# Reading a Mixed Interface: Charge, Aromatics and Strand Pairing

Start with K7. This lysine sits on a strand of the target and puts a positive charge at the interface, next to the ring of Y9. A binder that covers it has to deal with both the charge and the aromatic surface beside it.

The target is a NIPSNAP domain-containing protein from Bacillaceae, possibly only one domain of it. Around K7 the site is mixed. Its helices present Y59, Y62, E63, R67, R70, H75 and K79, and a second strand runs from I90 to F96.

Target sequence: MVIYRVKTYKISEKNLELFNEFFIQYLFPNQIKNGSSLIGRWVNSSKNKVTAIWAYENYNHYEEIERKIRQTKMHKEAKKRKKELPKLFISSSQEFWEMTGDYKEKERNSSETVDI

The binder was a small protein of three helices followed by a strand segment. Helix 1 lay near the target's arginines, helix 2 near K7, and helix 3 near Y59 and F96. The strand paired with the target's S92 and Q94.

Starting binder sequence: MELTEQQEEYKELYEEHKEDIEKDGSFSEELIIAFLSAFVTKEEFLNGILSIDFEKNTAIFNGKEYRVR

Predicted structure:
């Protein structure tokens, strides 16, 4: 059963660019290399909250990926880099969600014609 | 006594942070997540909300407060 990890960080707006740089350089590549799937990563209009949603096949898949990441050199480099940065985060939250159904609208087939 | 794989990982991670914890009560998001993965059931972990306050160095999971100091 596919699960979704919903992770939100509250930040100061002044740290948004730095957080985005840290994410793309140190976090995202390691996640992708080890099998994570990013659904999306968004910022709110006030630019003080960042939410990322990751999909996993199940809990064991999530746990296996996190375990592999912690053993990587890139993870250790990320931890060192984070100590060099100013404090990025005010708070965080995480929760695991499931889809309630398939909500994709069916697109028109290329062979179909719609009459007005 | 046999430890689960997750409990072994937590023990190792704790040792990496031990000096910082003893010195000034440093709080690590990674450490609290590893603790929960190791010591609560899979069902409890998946059904819970983890909230961390990095200014107060506190974490709340399923109504229970965790602190480092």
């Amino acid at each position: 059963m596919v699960i979704y990890r919903v992770k939100t960080y509250k930040i100061s707006e002044k740290n948004l660019e730095l957080f985005n740089e840290f994410f793309i350089q140190y976090l995202f590549p390691n996640q992708i290399k080890n099998g994570s799937s990013l659904i999306g990563r968004w910022v709110n209009s006030s630019k003080n909250k960042v939410t990322a949603i990751w999909a996993y096949e199940n809990y064991n898949h999530y746990e296996e990926i996190e375990r592999k990441i912690r053993q990587t050199k890139m993870h250790k480099e990320a931890k060192k880099r984070k100590k060099e940065l100013p404090k990025l985060f005010i708070s965080s939250s995480q929760e695991f969600w499931e889809m309630t159904g398939d909500y994709k609208e069916k697109e028109r087939n290329s062979s179909e014609t719609v009459d007005i | 006594m046999e430890l689960t794989e997750q409990q072994e990982e937590y023990k190792e991670l704790y040792e990496e942070h031990k000096e910082d914890i003893e010195k000034d009560g440093s709080f690590s998001e990674e450490l609290i997540i590893a603790f929960l993965s190791a010591f609560v059931t899979k069902e409890e972990f998946l059904n819970g909300i983890l909230s961390i306050d990095f200014e107060k160095n506190t974490a709340i999971f399923n109504g229970k407060e965790y602190r480092v100091r």

Structures and outcomes here were all computed, not measured, so any effect on binding awaits experimental confirmation. Each design was compared with the best one so far, called the template.

## Helix 2 at K7 and Y9

The first design carried E29I/I52L. In the template, the binder's E29 made a salt bridge with the target's K7, hydrogen-bonded to Y9 and S92, and packed on Y9. I52, on the binder's strand, paired backbone to backbone with S92.

In the E29I/I52L variant, the binder's predicted hold on the target was far weaker, and the template stayed. Neither new side chain had a reliable modelled position, so no new contacts can be described. Isoleucine cannot offer K7 a negative charge, which may have mattered, but the pair does not show which mutation did the harm.

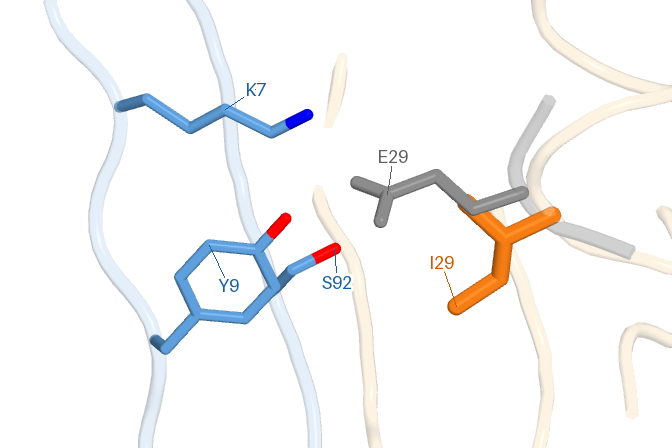
Close-up of E29I laid onto the template's pose, with the old side chain in gray, the new one in orange and the target's K7, Y9 and S92 in blue. These views use one predicted model apiece and draw its polar contacts as dashes; only those that persist from model to model count as bonds in the text.

The next design, E9S/E29D, returned to position 29 and added one on helix 1. The template's E9 packed on R67 and made a salt bridge with R70. E29 had the contacts just described.

My read on E9S/E29D: probably no real difference in predicted affinity. The template was kept. D29 held its salt bridge with K7 and its hydrogen bond to Y9, but lost S92 and the packing on Y9. S9 made only slight contact with R70, and E30 lost its salt bridge with K79. Aspartate is shorter than glutamate but carries the same charge, which may be why the K7 contact survived.

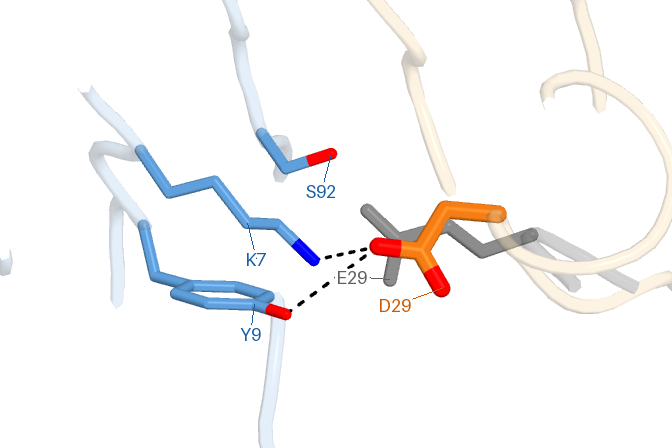
Close-up of E29D, with the target's K7, Y9 and S92.

## Helix 3 and the strand edge

K42L/F45V changed two neighbors on helix 3. The binder's K42 packed on the target's Y59, and F45 packed on both Y59 and F96.

Predicted affinity after K42L/F45V stood far below that of the running best, so the template did not change. The model gave no trustworthy placement for either residue. Valine is smaller than phenylalanine and has no ring, so poorer cover of the target's aromatics is one plausible cause. The two mutations were not tested apart.

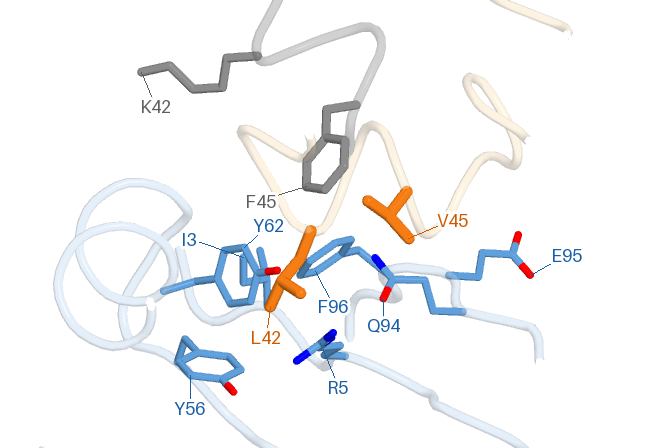
Close-up of K42L and F45V laid onto the template's pose, with the target's I3, R5, Y56, Y62, Q94, E95 and F96.

L50Y was a single mutation on the binder's strand. L50 paired with the target's Q94 through the backbone, and its side chain packed on the same residue.

In the L50Y variant, the binder's hold on the target was predicted to be weaker, and the template carried on. The backbone pairing survived, but Y50 no longer packed on Q94. Elsewhere S51 began to pack on S93, while E16 lost its salt bridge with K79 and E29 lost both its contacts with Y9. The bulkier tyrosine may have fitted poorly here, though the distant losses could matter as much.

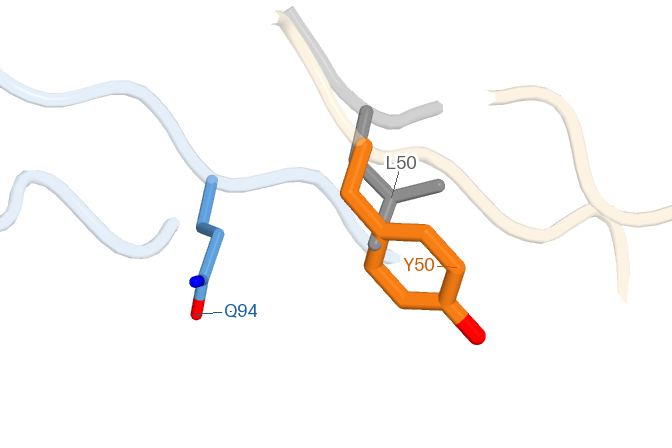
Close-up of L50Y, with the target's Q94.

L46F was also made alone. The template's L46, on helix 3, packed on Y59 and F96.

My read on L46F: probably a gain in predicted affinity, and this design became the new template. F46 packed on Y59, Y62, E63 and F96, and K42 formed a salt bridge with E63. In exchange, K42 and F45 stopped packing on Y59, and E29 lost its hydrogen bond to S92. A larger, aromatic side chain probably covered more of this ring-rich patch.

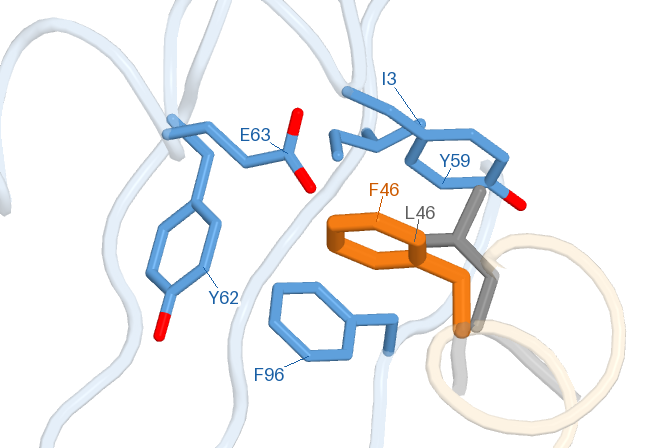
Close-up of L46F, with the target's I3, Y59, Y62, E63 and F96.

## Helix 1 over the arginines

E9Y replaced an acid on helix 1 with an aromatic residue. In the new template, E9 made salt bridges with both R67 and R70.

Predicted affinity after E9Y stood above that of the running best, and the mutation was carried forward. Y9 of the binder packed on R70 and made no salt bridge. Q6 gained a hydrogen bond to R70 and F45 began to pack on Y62, while L50 stopped packing on Q94. An aromatic ring can lie favorably against an arginine's charged group, which may have made up for the lost salt bridges.

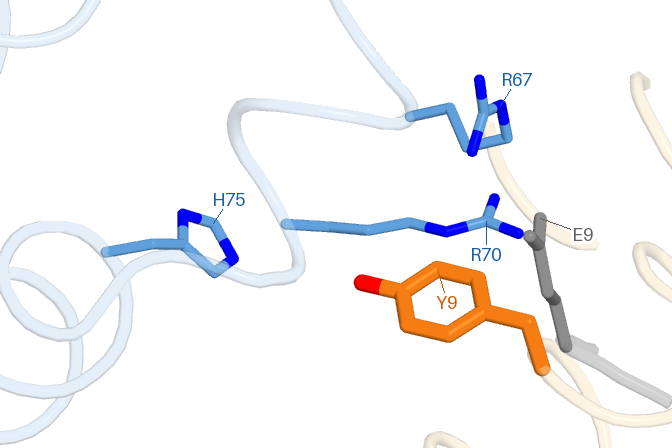
Close-up of E9Y, with the target's R67, R70 and H75.

## The loop at E95

I49R put a positive charge on the loop before the binder's strand. I49 packed on the target's E95.

In the I49R variant, the binder's predicted hold on the target was weaker, so the template remained. Yet R49 still packed on E95, and added a salt bridge with it and a hydrogen bond to S93. E29, L50 and F54 each gained a contact as well, with S92, Q94 and S92 in turn. The losses were Q6's hydrogen bond to R70 and F45's packing on Y62. The contacts do not explain this result well, and it is a reminder that a new salt bridge does not guarantee a gain in predicted affinity.

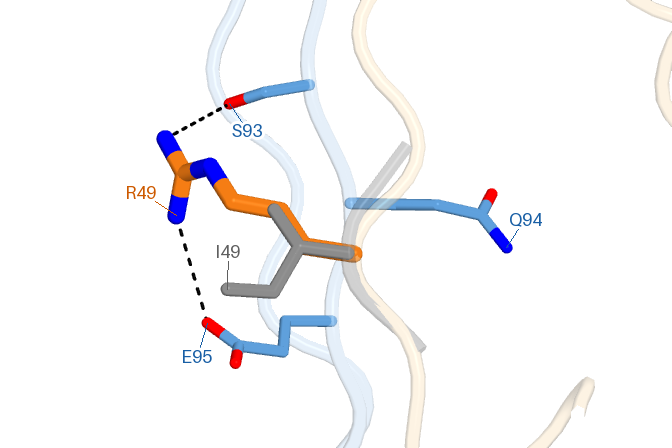
Close-up of I49R, with the target's S93, Q94 and E95.

## Helices 2 and 3 changed together

E29F/F46A altered both helices. E29 still had its salt bridge with K7 and its contacts with Y9, and F46 packed on Y59, Y62, E63 and F96.

My read on E29F/F46A: probably a large loss in predicted affinity. The template was retained. The new residues could not be placed with confidence. Phenylalanine removes the charge facing K7 and alanine removes a ring, so either could have contributed, and the design cannot divide the blame.

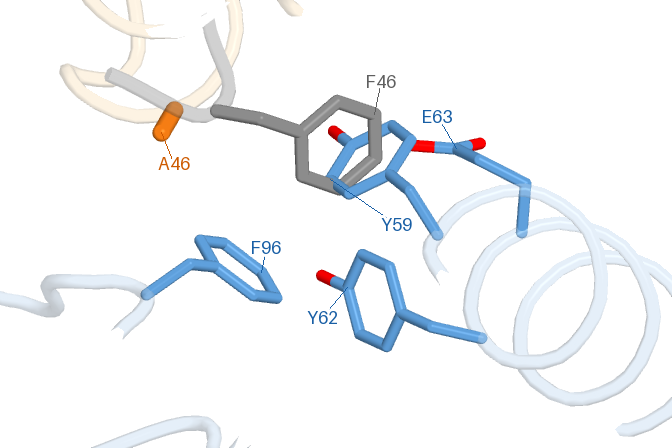
Close-up of F46A, with the target's Y59, Y62, E63 and F96.

E30Q/F46E touched the same two helices. E30 hydrogen-bonded to the target's H75, and F46 had the four packing contacts just listed.

Predicted affinity after E30Q/F46E stood far below that of the running best, and the template was unchanged. Q30 kept its hydrogen bond to H75, while E46 packed on Y59 alone. The binder's Y9 gained a hydrogen bond to R70, K42 packed on Y59 and L50 on Q94, but Q6 lost R70 and F45 lost Y62. A charged side chain probably suits this aromatic patch poorly, though the mutations came as a pair.

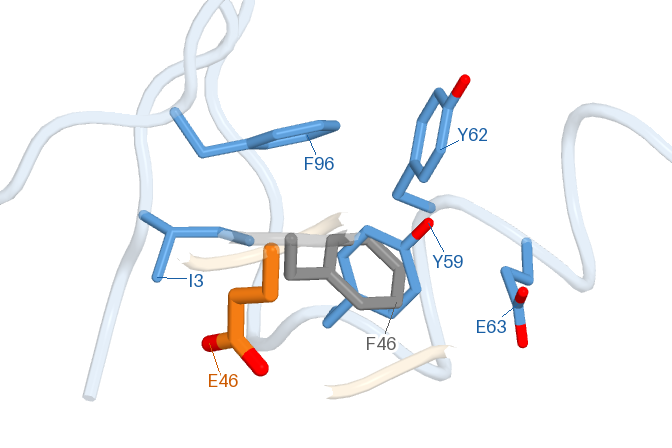
Close-up of F46E, with the target's I3, Y59, Y62, E63 and F96.

## The turn and the binder's strand

G48A added one methyl group in the loop after helix 3. G48 came only marginally close to the target's Q94 and E95.

In the G48A variant, the binder's hold on the target was predicted to be far weaker, and the template stood. A48 had no dependable modelled position. With so little contact to lose, the cause may lie in the loop's shape, since glycine allows backbone conformations that alanine disfavors.

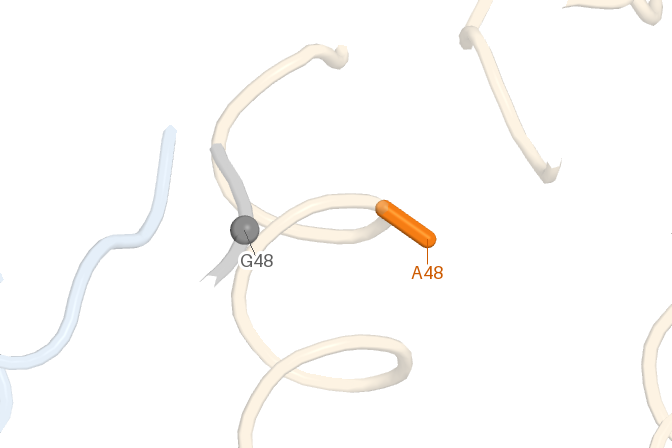
Close-up of G48A laid onto the template's pose, with no target residue near enough to be drawn.

I52N/E55I changed two positions further along. I52 paired with S92 through the backbone, and E55 packed on I90.

My read on I52N/E55I: probably a large loss in predicted affinity, so the design was set aside. Neither residue was modelled confidently. Exchanging a greasy side chain for a polar one at 52 may have disturbed the strand, but nothing here separates that from the change at 55.

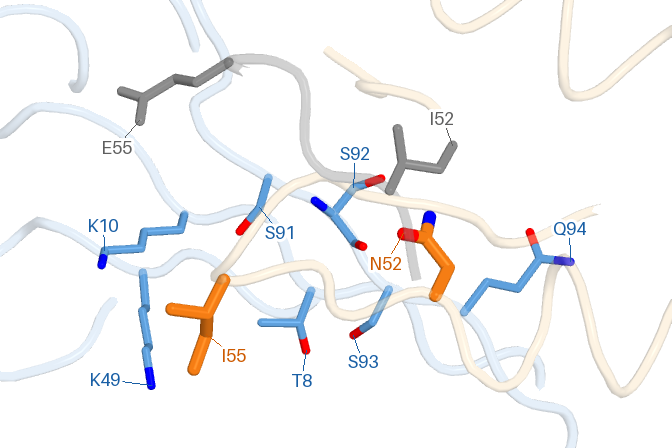
Close-up of I52N and E55I laid onto the template's pose, with the target's T8, K10, K49, S91, S92, S93 and Q94.

## Positions 9, 29 and 55

Y9D restored an acid on helix 1. The template's Y9 packed on the target's R70.

Predicted affinity after Y9D stood below that of the running best, and Y9 stayed in the template. D9 packed on R70 and made salt bridges with both R67 and R70. I33 and L50 gained packing on Q94, and E29 a hydrogen bond to S92. Q6 lost its hydrogen bond to R70, K42 its packing on E63, and E55 its packing on I90. The new salt bridges apparently did not make up for the missing aromatic ring and these other losses.

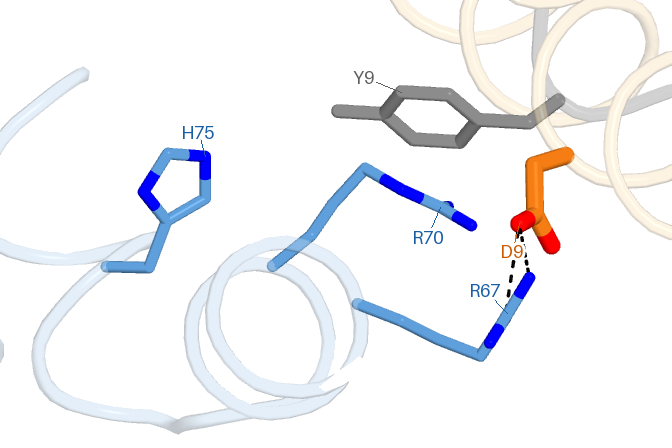
Close-up of Y9D, with the target's R67, R70 and H75.

E29M/E55F replaced two acids with greasy residues. E29 held K7 and Y9, and E55 packed on I90.

In the E29M/E55F variant, the binder's predicted hold on the target was far weaker, and the template was kept. No confident placement emerged for M29 or F55. Methionine, being uncharged, cannot balance K7, which is a likely contributor but not an isolated one.

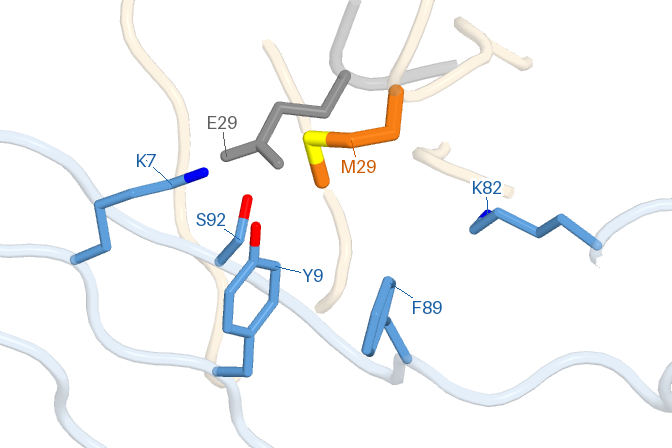
Close-up of E29M laid onto the template's pose, with the target's K7, Y9, K82, F89 and S92.

Y9Q/E55D paired a polar residue at 9 with a shorter acid at 55. Y9 packed on R70, and E55 on I90.

My read on Y9Q/E55D: probably a loss in predicted affinity, with no change of template. Q9 packed on R67 and hydrogen-bonded to R70, and D55 made a salt bridge with K87. E29 regained S92, E30 formed a salt bridge with R70, and K42 packed on Y59 instead of E63. Q6 lost its bond to R70. Losing the ring at 9 may again have counted, but E55D came with it.

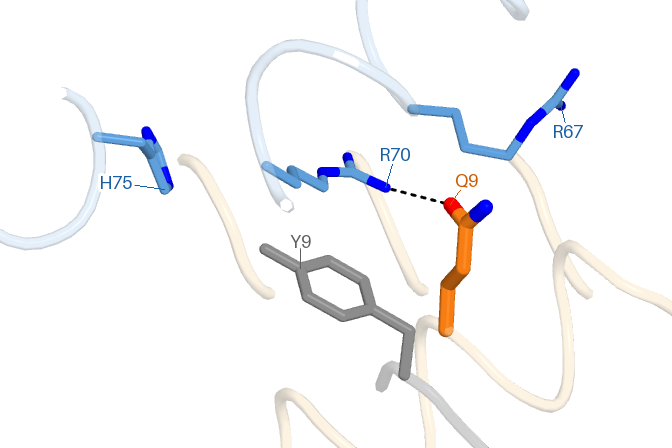
Close-up of Y9Q, with the target's R67, R70 and H75.

## The loop and the start of helix 1

I49N placed a polar, uncharged residue in the loop, where I49 packed on E95.

Predicted affinity after I49N stood about level with that of the running best, so the template was not replaced. N49 still packed on E95. L50 gained packing on Q94, and K42 packed on Y59 rather than E63. Keeping the E95 contact may be enough at this position.

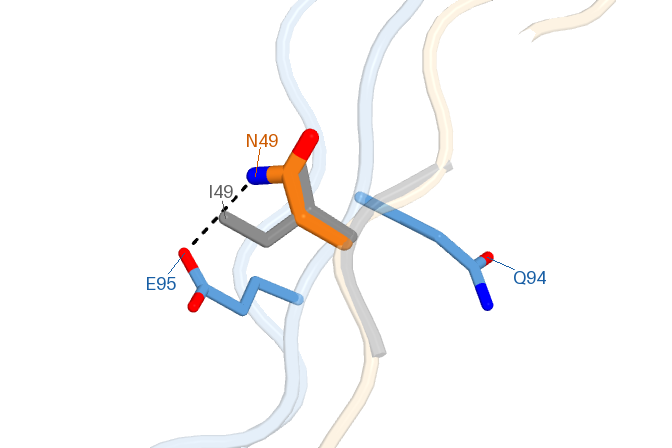
Close-up of I49N, with the target's Q94 and E95.

I49H put a ring-bearing polar residue at the same place, against the same E95 contact.

In the I49H variant, the binder's hold on the target was predicted to be about unchanged, and the template stayed as it was. H49 packed on E95, while I33 and L50 gained packing on Q94. Those extra contacts brought no clear predicted benefit, and the model does not show why.

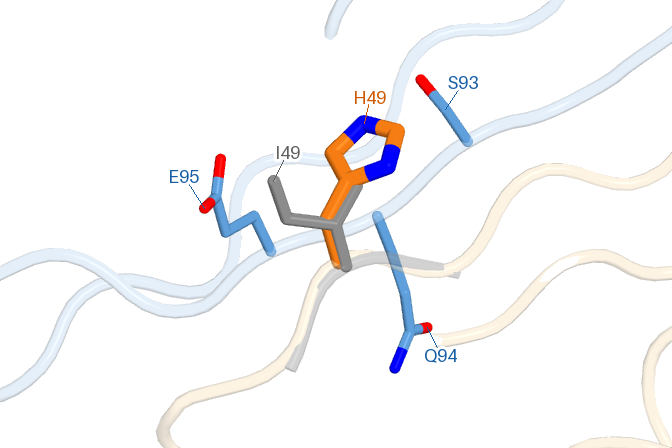
Close-up of I49H, with the target's S93, Q94 and E95.

Q6E/H17N changed two positions on helix 1. Q6 hydrogen-bonded to the target's R70, while H17 had no steady contact with the target.

My read on Q6E/H17N: probably a gain in predicted affinity, and the design became the template. E6 made salt bridges with R67 and R70, N17 still had no steady contact, E29 regained its hydrogen bond to S92, and L50 packed on Q94. A negative charge facing two arginines is the likelier source of the gain, though H17N was never tested alone.

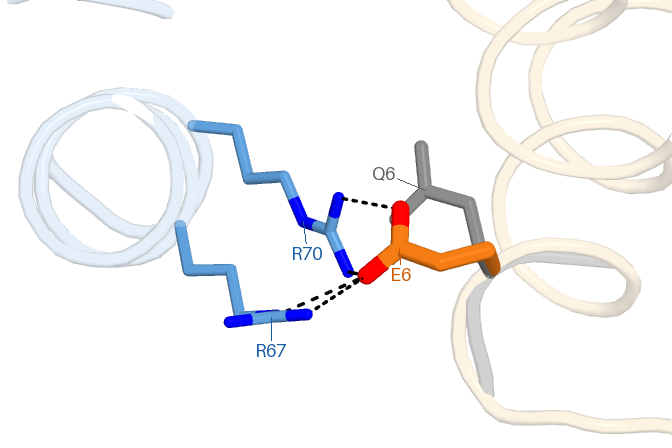
Close-up of Q6E, with the target's R67 and R70.

## The final design

The best design combined L46F, E9Y and Q6E/H17N, and its predicted affinity was far above that of the starting binder.

Final binder sequence: MELTEEQEYYKELYEENKEDIEKDGSFSEELIIAFLSAFVTKEEFFNGILSIDFEKNTAIFNGKEYRVR

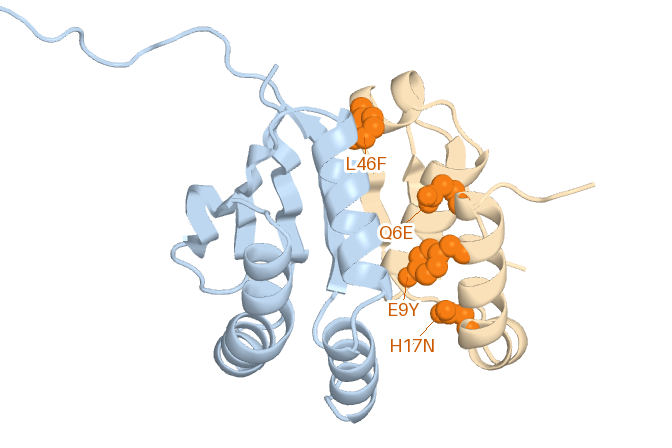
The whole final complex, with the target in pale blue, the binder in pale orange and the side chains that differ from the start shown as orange spheres.

## What this target wants from a binder

The predictions favor a large aromatic residue at 46, set against the target's Y59, Y62, E63 and F96. Phenylalanine beat leucine there in a clean comparison. Alanine and glutamate both appeared in much poorer designs, though always with a second mutation.

On helix 1, they favor sharing the work over R67 and R70. An aromatic residue at 9 did better than glutamate or aspartate when each was tested alone, even though the acids made salt bridges. An acid at 6 looks helpful, with the doubt that H17N leaves.

At 29, they favor an acid facing K7. Aspartate was tolerated in a double mutation, while isoleucine, phenylalanine and methionine all came in designs that fell far behind, each with a partner that might share the blame.

Along the strand, leucine at 50 is preferred to tyrosine, and the backbone pairing with S92 and Q94 is worth protecting. Changes at 52 and 55 were never tested alone, so keeping isoleucine and glutamate there is the cautious choice. The same goes for K42 and F45. G48 is best left as glycine. Position 49 accepts asparagine or histidine without clear gain, but arginine is best avoided, despite its salt bridge with E95.

The broader lesson is to match the character of each patch, and not to judge a mutation by its count of new contacts.